The target is a glutathione transferase from sand flies (Phlebotominae). Its site is a largely helical surface, with an adjoining loop, where hydrophobic side chains are bordered by polar and charged ones.

Target sequence: MAPLKLYHYPMSPPSRCALLTVRNVKVDAEVITVDLFKKDQLAPEFVKINPQHTVPTIDDNGFVLWESRAIATYLASTKAAGSSLYPNDPKKRAIVDARLYLDQALQIATGAIMYPIHAEGATSIPQDKKDKVYKMLGDLNTFMEGNSYAAGNELTVADLALLATISTAHYPIHSLGETKIPDPPKQRLYKLLGHLNDMMEGQKFVAGDEPTIADFSLLASFSTYYHAGANVRDLRNLMAWYRRCEALPGFQENEKEARAFGQMFKSKISVKDHWDE

The starting design is a helical minibinder of 94 residues: GDEDKAMLDFLKVAAELAKGALESIIYEYKEEGKDSKLLKLMLSLASKIFDRVYESAKKFVEKNPKNKEAKEVFKVAKEIREKGQELYKEVFES

Computed backbone of the complex, before any changes:
Amino acid sequence: MAPLKLYHYPMSPPSRCALLTVRNVKVDAEVITVDLFKKDQLAPEFVKINPQHTVPTIDDNGFVLWESRAIATYLASTKAAGSSLYPNDPKKRAIVDARLYLDQALQIATGAIMYPIHAEGATSIPQDKKDKVYKMLGDLNTFMEGNSYAAGNELTVADLALLATISTAHYPIHSLGETKIPDPPKQRLYKLLGHLNDMMEGQKFVAGDEPTIADFSLLASFSTYYHAGANVRDLRNLMAWYRRCEALPGFQENEKEARAFGQMFKSKISVKDHWDE
Amino acid sequence: GDEDKAMLDFLKVAAELAKGALESIIYEYKEEGKDSKLLKLMLSLASKIFDRVYESAKKFVEKNPKNKEAKEVFKVAKEIREKGQELYKEVFES
Repeated sequence: MAPLKLYHYPMSPPSRCALLTVRNVKVDAEVITVDLFKKDQLAPEFVKINPQHTVPTIDDNGFVLWESRAIATYLASTKAAGSSLYPNDPKKRAIVDARLYLDQALQIATGAIMYPIHAEGATSIPQDKKDKVYKMLGDLNTFMEGNSYAAGNELTVADLALLATISTAHYPIHSLGETKIPDPPKQRLYKLLGHLNDMMEGQKFVAGDEPTIADFSLLASFSTYYHAGANVRDLRNLMAWYRRCEALPGFQENEKEARAFGQMFKSKISVKDHWDE
Repeated sequence: GDEDKAMLDFLKVAAELAKGALESIIYEYKEEGKDSKLLKLMLSLASKIFDRVYESAKKFVEKNPKNKEAKEVFKVAKEIREKGQELYKEVFES
């Protein structure tokens, strides 16, 4: 039986969530770096494994899975069954899931902040890439029409995923290498972090008093904002939580890459356009 | 209890994501105008979800009428739905 393979890009917070999960379920994994700057994710051999050509991706003896939250729930359920990392109790699990979706919202806001700054030199998106977005949204509209009866008009996690997709659809198309952090996604990021800080009042970890996969997801995200220079030090519950996370397996691996990302990010923004200046 | 806390947390996230989706729709409208195929696809999807966020927030505030955060989430959800409906009419009914 071959070891678990993790296709990983260290500067990607979703990818670091998967690595943190691997370290906390205590399985030996072959960590394979997929360098997104070199476009290694587009290599034919990787596209054959994951047609979406995204990281993180795992291969667990022929079971291939991508999406960091799906990977985290899979690993916790199969490699650490019965642990507090992903509790079986439906109410506790619901809280962990809610924190994972909060982190998804944070990651979308972060992408909206970071993408304009990283798109240096881009003048346009090719029409074929726009056509793929049109097809995806068209298929989703058709799916929603065909399932409106079954969905019963209740808000679901699928709706949050759709809103997240819509909320960032225009940034890859219109960003031209900015040095100023955009105000709307910055404000949304701070609002969501404030919500999380308030939610953690009286708790050691993001979903309760025990670490869960939601902590791995949020640690990867929060450490990225922290080292990118976001003004988060007055969020006292989150800062205390971040210090407690120092004891988690994989923290130092995550911290190293979050610092490296933060240094790179700060080198691209102007002093006058820093987070709160 | 725990169920109400989890639902409020879920609705807060939904409202922030809905706000982001509305901002993206407004941006596309400004950049490409009301005839944009991308705008029409985004708005068609989003309007249905804005309604769901609104209805879920409304139900929650009715069950928790003294909860200030529930009232704020409902207010935000209502504003998003109303703006979405205005844009929907401009894009699809003009």

All structures here are predicted, and every effect on binding is computed from those models rather than measured. Each round makes one replacement in the incumbent, the best design so far.

We begin with binder tyrosine 27 to phenylalanine. Its status: predicted affinity is retained from the incumbent. Both rings, projecting from the binder's first helix, rest against the target's His170 and His174. The hydroxyl therefore seems to add little, and the starting design remains the incumbent.

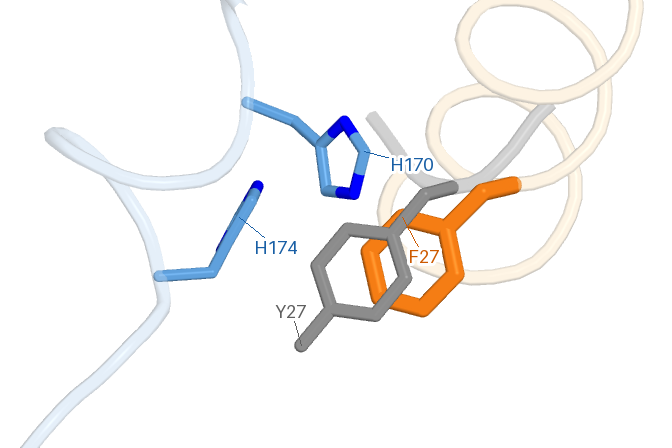
Tyrosine 27 to phenylalanine, with the old side chain in gray, the new one in orange and the target's His170 and His174 in blue. Dashes in these pictures mark polar contacts in a single prediction; only those that persist from model to model count as bonds in the text.

The complex formed by the target and the binder bearing serine 47 to isoleucine is likely no different from that of the incumbent. Neither side chain at this second-helix position keeps a steady hold on the target, which may be why the swap from polar to hydrophobic matters so little. Elsewhere, binder Lys5 loses its hydrogen bond to target Gln203. The replacement is not kept.

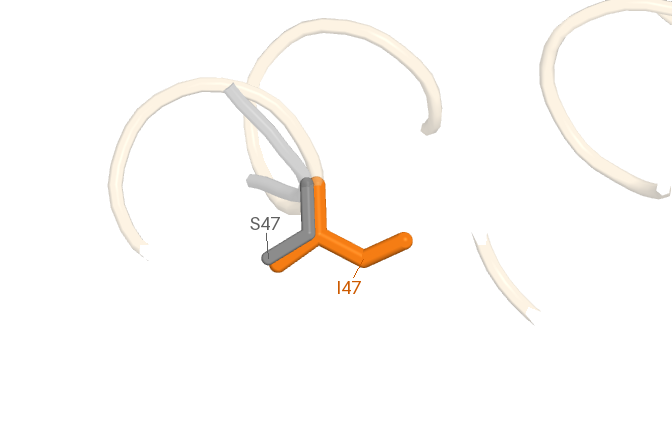
Serine 47 to isoleucine, with no target residue near enough to be drawn.

Leucine 38 to glutamine in the binder is expected to leave affinity for the target intact. The leucine, in the second helix, touches target Tyr134 and Ile173, while glutamine keeps only Tyr134. The binder's first helix gains hydrogen bonds to target Ser167 but loses those to His170 and Gln203. Gains and losses may roughly cancel, and the incumbent stands.

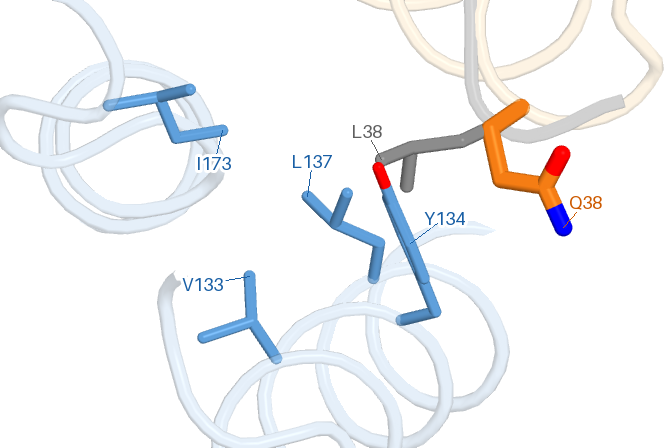
Leucine 38 to glutamine, beside target Val133, Tyr134, Leu137 and Ile173.

The effect of binder glutamate 23 to glutamine on binding to the target is predicted to be a wash. This first-helix glutamate forms a salt bridge with target Arg188, and glutamine offers a hydrogen bond instead. A neutral polar partner appears to serve the arginine about as well as a charged one. Glutamate stays.

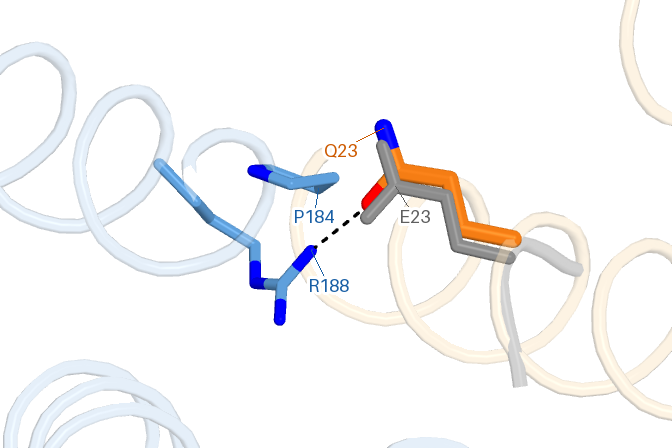
Glutamate 23 to glutamine, near target Pro184 and Arg188.

A change is made to the binder: isoleucine 49 to methionine. The predicted outcome for binding is a decline. From the second helix, isoleucine nestles against target Asp159, Leu162 and Leu163. The methionine variant cannot be placed reliably on the target, so its contacts are unknown. A branched side chain may fit here better than a longer, flexible one, and isoleucine is retained.

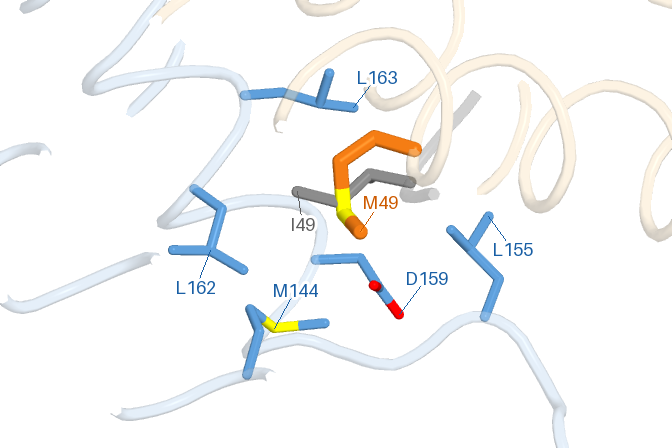
Isoleucine 49 to methionine, with target Met144, Leu155, Asp159, Leu162 and Leu163.

For the alanine 6 to tryptophan variant of the binder, the computed affinity improves. Both residues, early in the first helix, only graze target Ile95. Elsewhere, binder Val13 gains contact with target Leu160, and binder Lys5 no longer sits near the like charge of target Arg99, though it also loses its hydrogen bond to Gln203. These shifts may help, but the tryptophan's own contacts do not explain the gain. This variant becomes the incumbent.

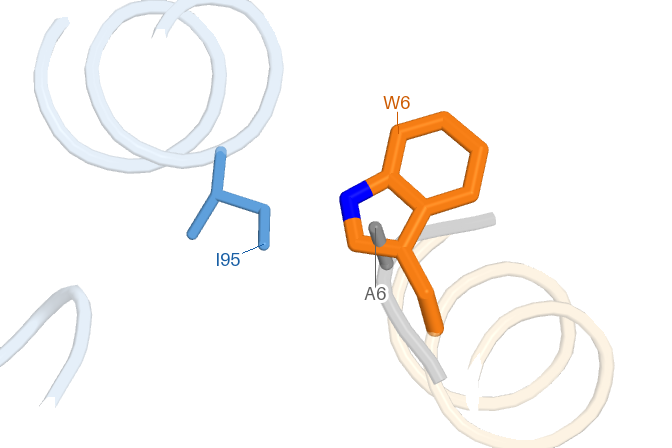
Alanine 6 to tryptophan, next to target Ile95.

The status of binder phenylalanine 10 to tyrosine: modelled affinity is diminished versus the incumbent. The first-helix phenylalanine lies against target Leu155, Thr156, Val157 and Leu160. Tyrosine keeps most of this packing and adds hydrogen bonds to the backbone of Thr156 and Val157, while binder Val13 loses target Leu160. Burying a hydroxyl means stripping away its water, and the new bonds may not repay that cost. Phenylalanine remains.

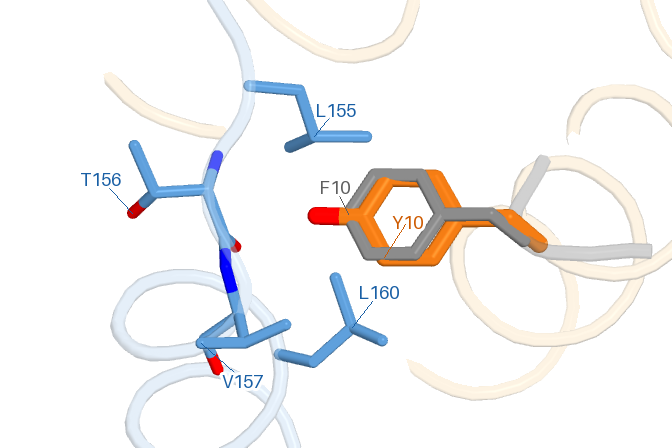
Phenylalanine 10 to tyrosine, among target Leu155, Thr156, Val157 and Leu160.

The complex with the binder bearing valine 53 to alanine is predicted to be far tighter than with the incumbent. Either residue, in the second helix, touches target Leu155, so the differences lie elsewhere. Binder Trp6 now reaches target Ala98, binder Leu38 reaches target Ala169, and binder Leu45 reaches target Met144, although some first-helix contacts lapse. The smaller side chain plausibly lets the helices settle into a better fit. The new incumbent carries both Trp6 and Ala53.

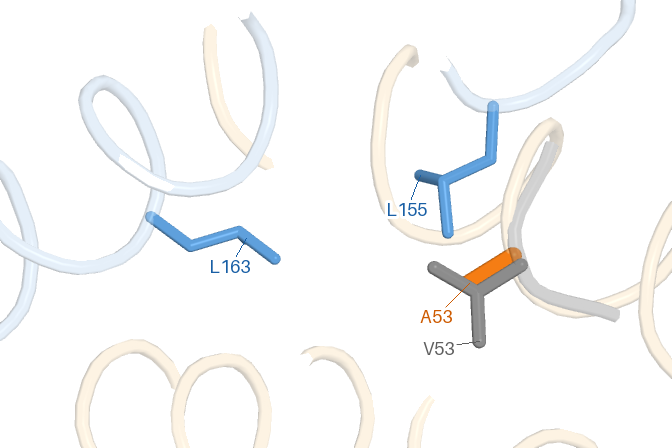
Valine 53 to alanine, beside target Leu155 and Leu163.

Arginine 52 to valine in the binder is expected to lower affinity for the target sharply. This second-helix arginine lies along target Met144, Asn153, Glu154 and Leu155 and forms a salt bridge with Asp159. Valine touches target Tyr149, Glu154 and Leu155 but cannot pair with the aspartate. The loss of both charge and reach probably accounts for the drop, and arginine is kept.

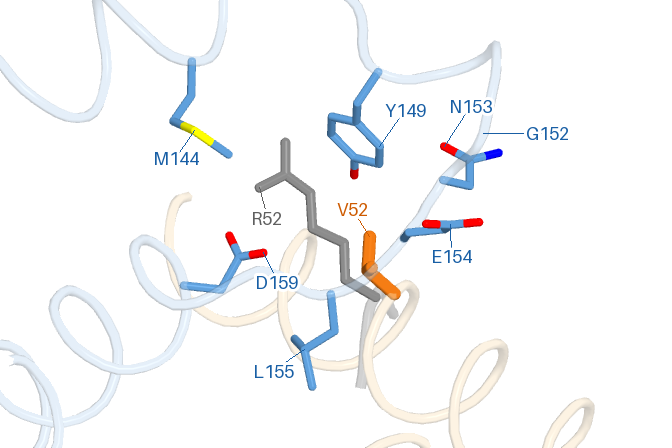
Arginine 52 to valine, with target residues including Met144, Tyr149, Glu154, Leu155 and Asp159.

The effect of binder leucine 45 to arginine on binding to the target is predicted to be a severe impairment. The leucine, in the second helix, fits among target Leu140, Asn141, Met144 and Ile166. Arginine hydrogen bonds to Asn141 and touches target Leu162, but gives up Leu140, Met144 and Ile166. A charged group seems poorly suited to this mostly nonpolar patch. The incumbent is unchanged.

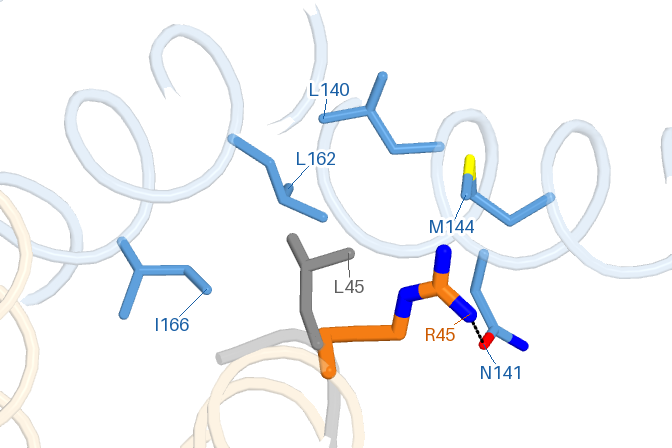
Leucine 45 to arginine, among target Leu140, Asn141, Met144, Leu162 and Ile166.

A change is made at the same binder position: leucine 45 to methionine. The computed outcome for binding is a steep decline. Methionine keeps the leucine's neighbors and adds target Leu137, but the backbone hydrogen bond to target Asn141 disappears. Binder Leu41 also loses target Tyr134 and Leu137, and binder Trp6 loses target Ala98. Taken with the arginine result, this suggests that the position needs leucine's shape as well as its hydrophobicity. Leucine stays.

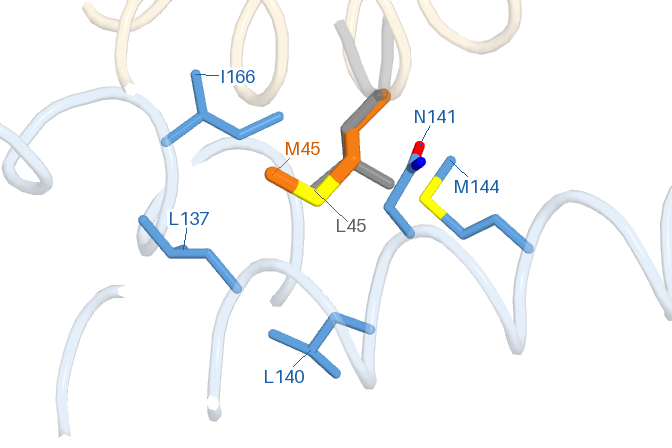
Leucine 45 to methionine, among target Leu137, Leu140, Asn141, Met144 and Ile166.

For the glutamate 23 to methionine variant of the binder, the predicted affinity declines greatly. The salt bridge to target Arg188 is gone, and methionine merely brushes target Pro184. Binder Val13, Leu17 and Ile25 also lose hydrophobic contacts. Since glutamine is tolerated here, albeit in the starting design, the likely requirement is a polar partner for Arg188, whether charged or not. The replacement is dropped.

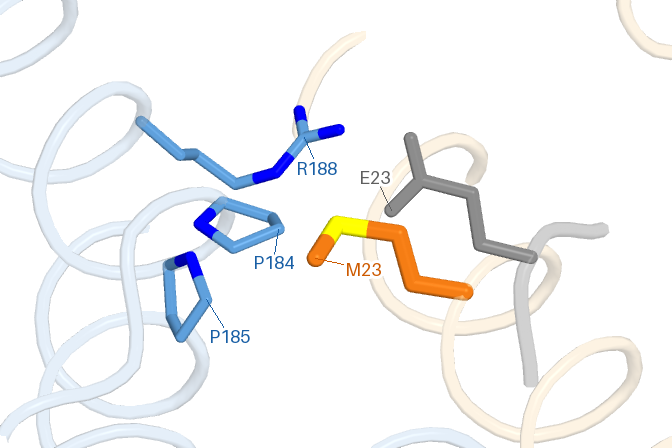
Glutamate 23 to methionine, near target Pro184, Pro185 and Arg188.

The status of binder alanine 21 to arginine: predicted affinity is much diminished versus the incumbent. Alanine sits on the first helix against target Ile166. The arginine variant yields no trustworthy arrangement of the complex, so we can only infer that a long, charged side chain is hard to accommodate where the surfaces come so close. Alanine is retained.

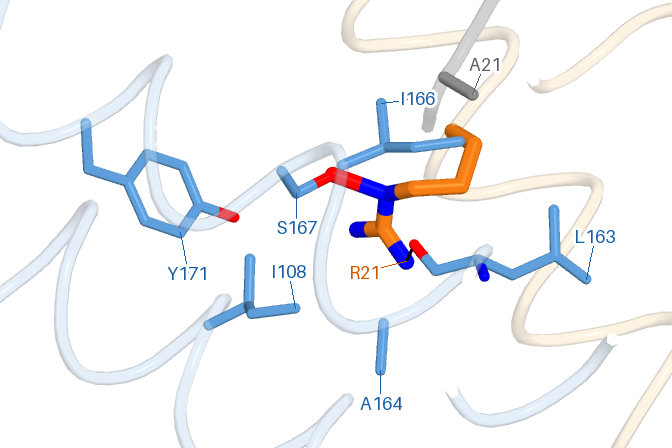
Alanine 21 to arginine, with target Ile108, Leu163, Ala164, Ile166, Ser167 and Tyr171.

The complex with the binder bearing tryptophan 6 to alanine is expected to be far looser than with the incumbent. Tryptophan rests on target Ala98, whereas alanine makes no lasting contact. Binder Val13, Leu17 and Ala18 lose contacts with target leucines, and a new salt bridge from binder Glu16 to target Lys191 evidently does not compensate. This reversal indicates that tryptophan still matters with Ala53 present, perhaps by helping to seat the first helix, and it stays.

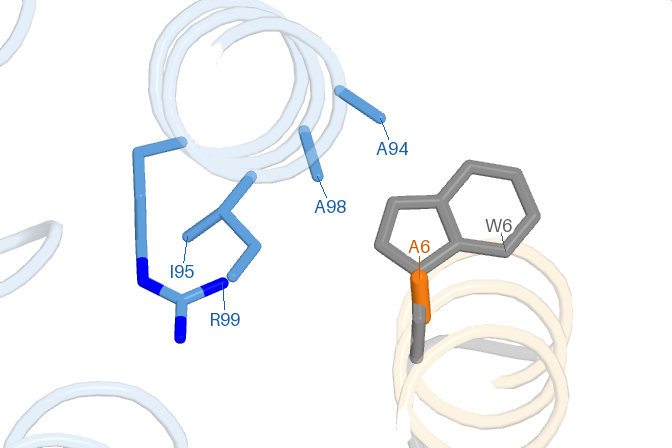
Tryptophan 6 to alanine, beside target Ala94, Ile95, Ala98 and Arg99.

Leucine 17 to tryptophan in the binder is expected to lower affinity for the target by a wide margin. In the middle of the first helix, leucine meets target Leu160, Leu163, Ala164 and Leu192. Tryptophan keeps these and adds target Ala105, Ala109, Ser167 and Arg188, while binder Glu16 loses target Leu192. The contacts alone do not explain the decline, though the large ring may crowd a space that leucine already fills. The replacement is not adopted.

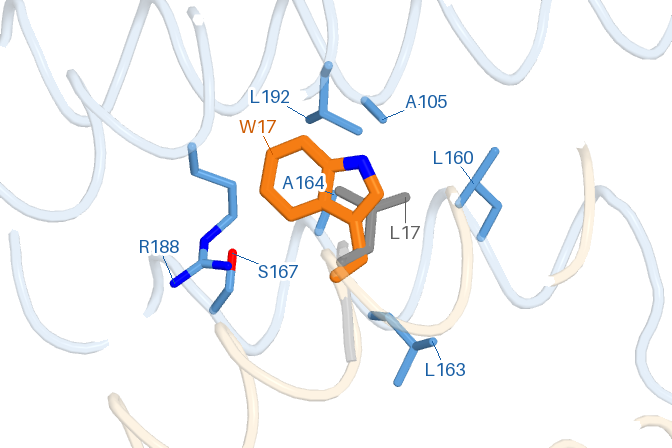
Leucine 17 to tryptophan, among target Ala105, Leu160, Leu163, Ala164, Ser167, Arg188 and Leu192.

The best design overall carries alanine 6 to tryptophan and valine 53 to alanine. Its interface is modelled with confidence, and it is predicted to bind far better than the starting design.

Final sequence: GDEDKWMLDFLKVAAELAKGALESIIYEYKEEGKDSKLLKLMLSLASKIFDRAYESAKKFVEKNPKNKEAKEVFKVAKEIREKGQELYKEVFES

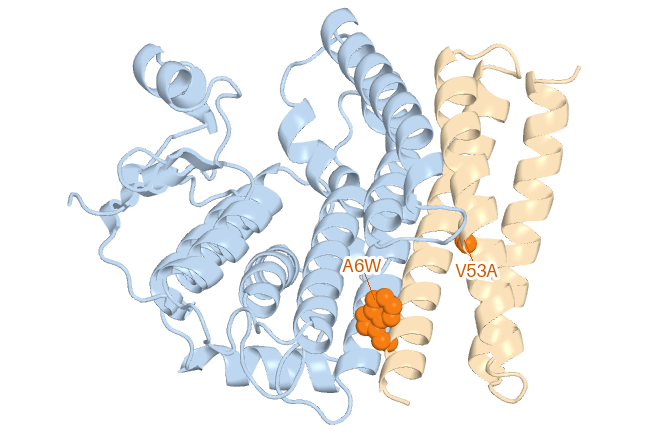
The whole final complex, with the target in pale blue, the binder in pale orange and the changed binder side chains, Trp6 and Ala53, as orange spheres.

For this target, the predictions favor a pair of helices that present a closely fitted hydrophobic face. In the binder, that means phenylalanine at 10, leucines at 17 and 45, and isoleucine at 49. Size has to be judged position by position: tryptophan is favored over alanine at 6, while alanine is favored over valine at 53 and over arginine at 21. Around this face, the models prefer binder Arg52 paired with target Asp159, and a polar residue at binder position 23 for target Arg188. Binder positions 27, 38 and 47 tolerate the replacements tried, without gain.

The same predictions argue against putting a charge or a hydroxyl into the hydrophobic face, exchanging its branched side chains for methionine or tryptophan, and taking away the polar partners of target Asp159 and Arg188. They favor side chains that fit the available space, even over ones that touch more of the target.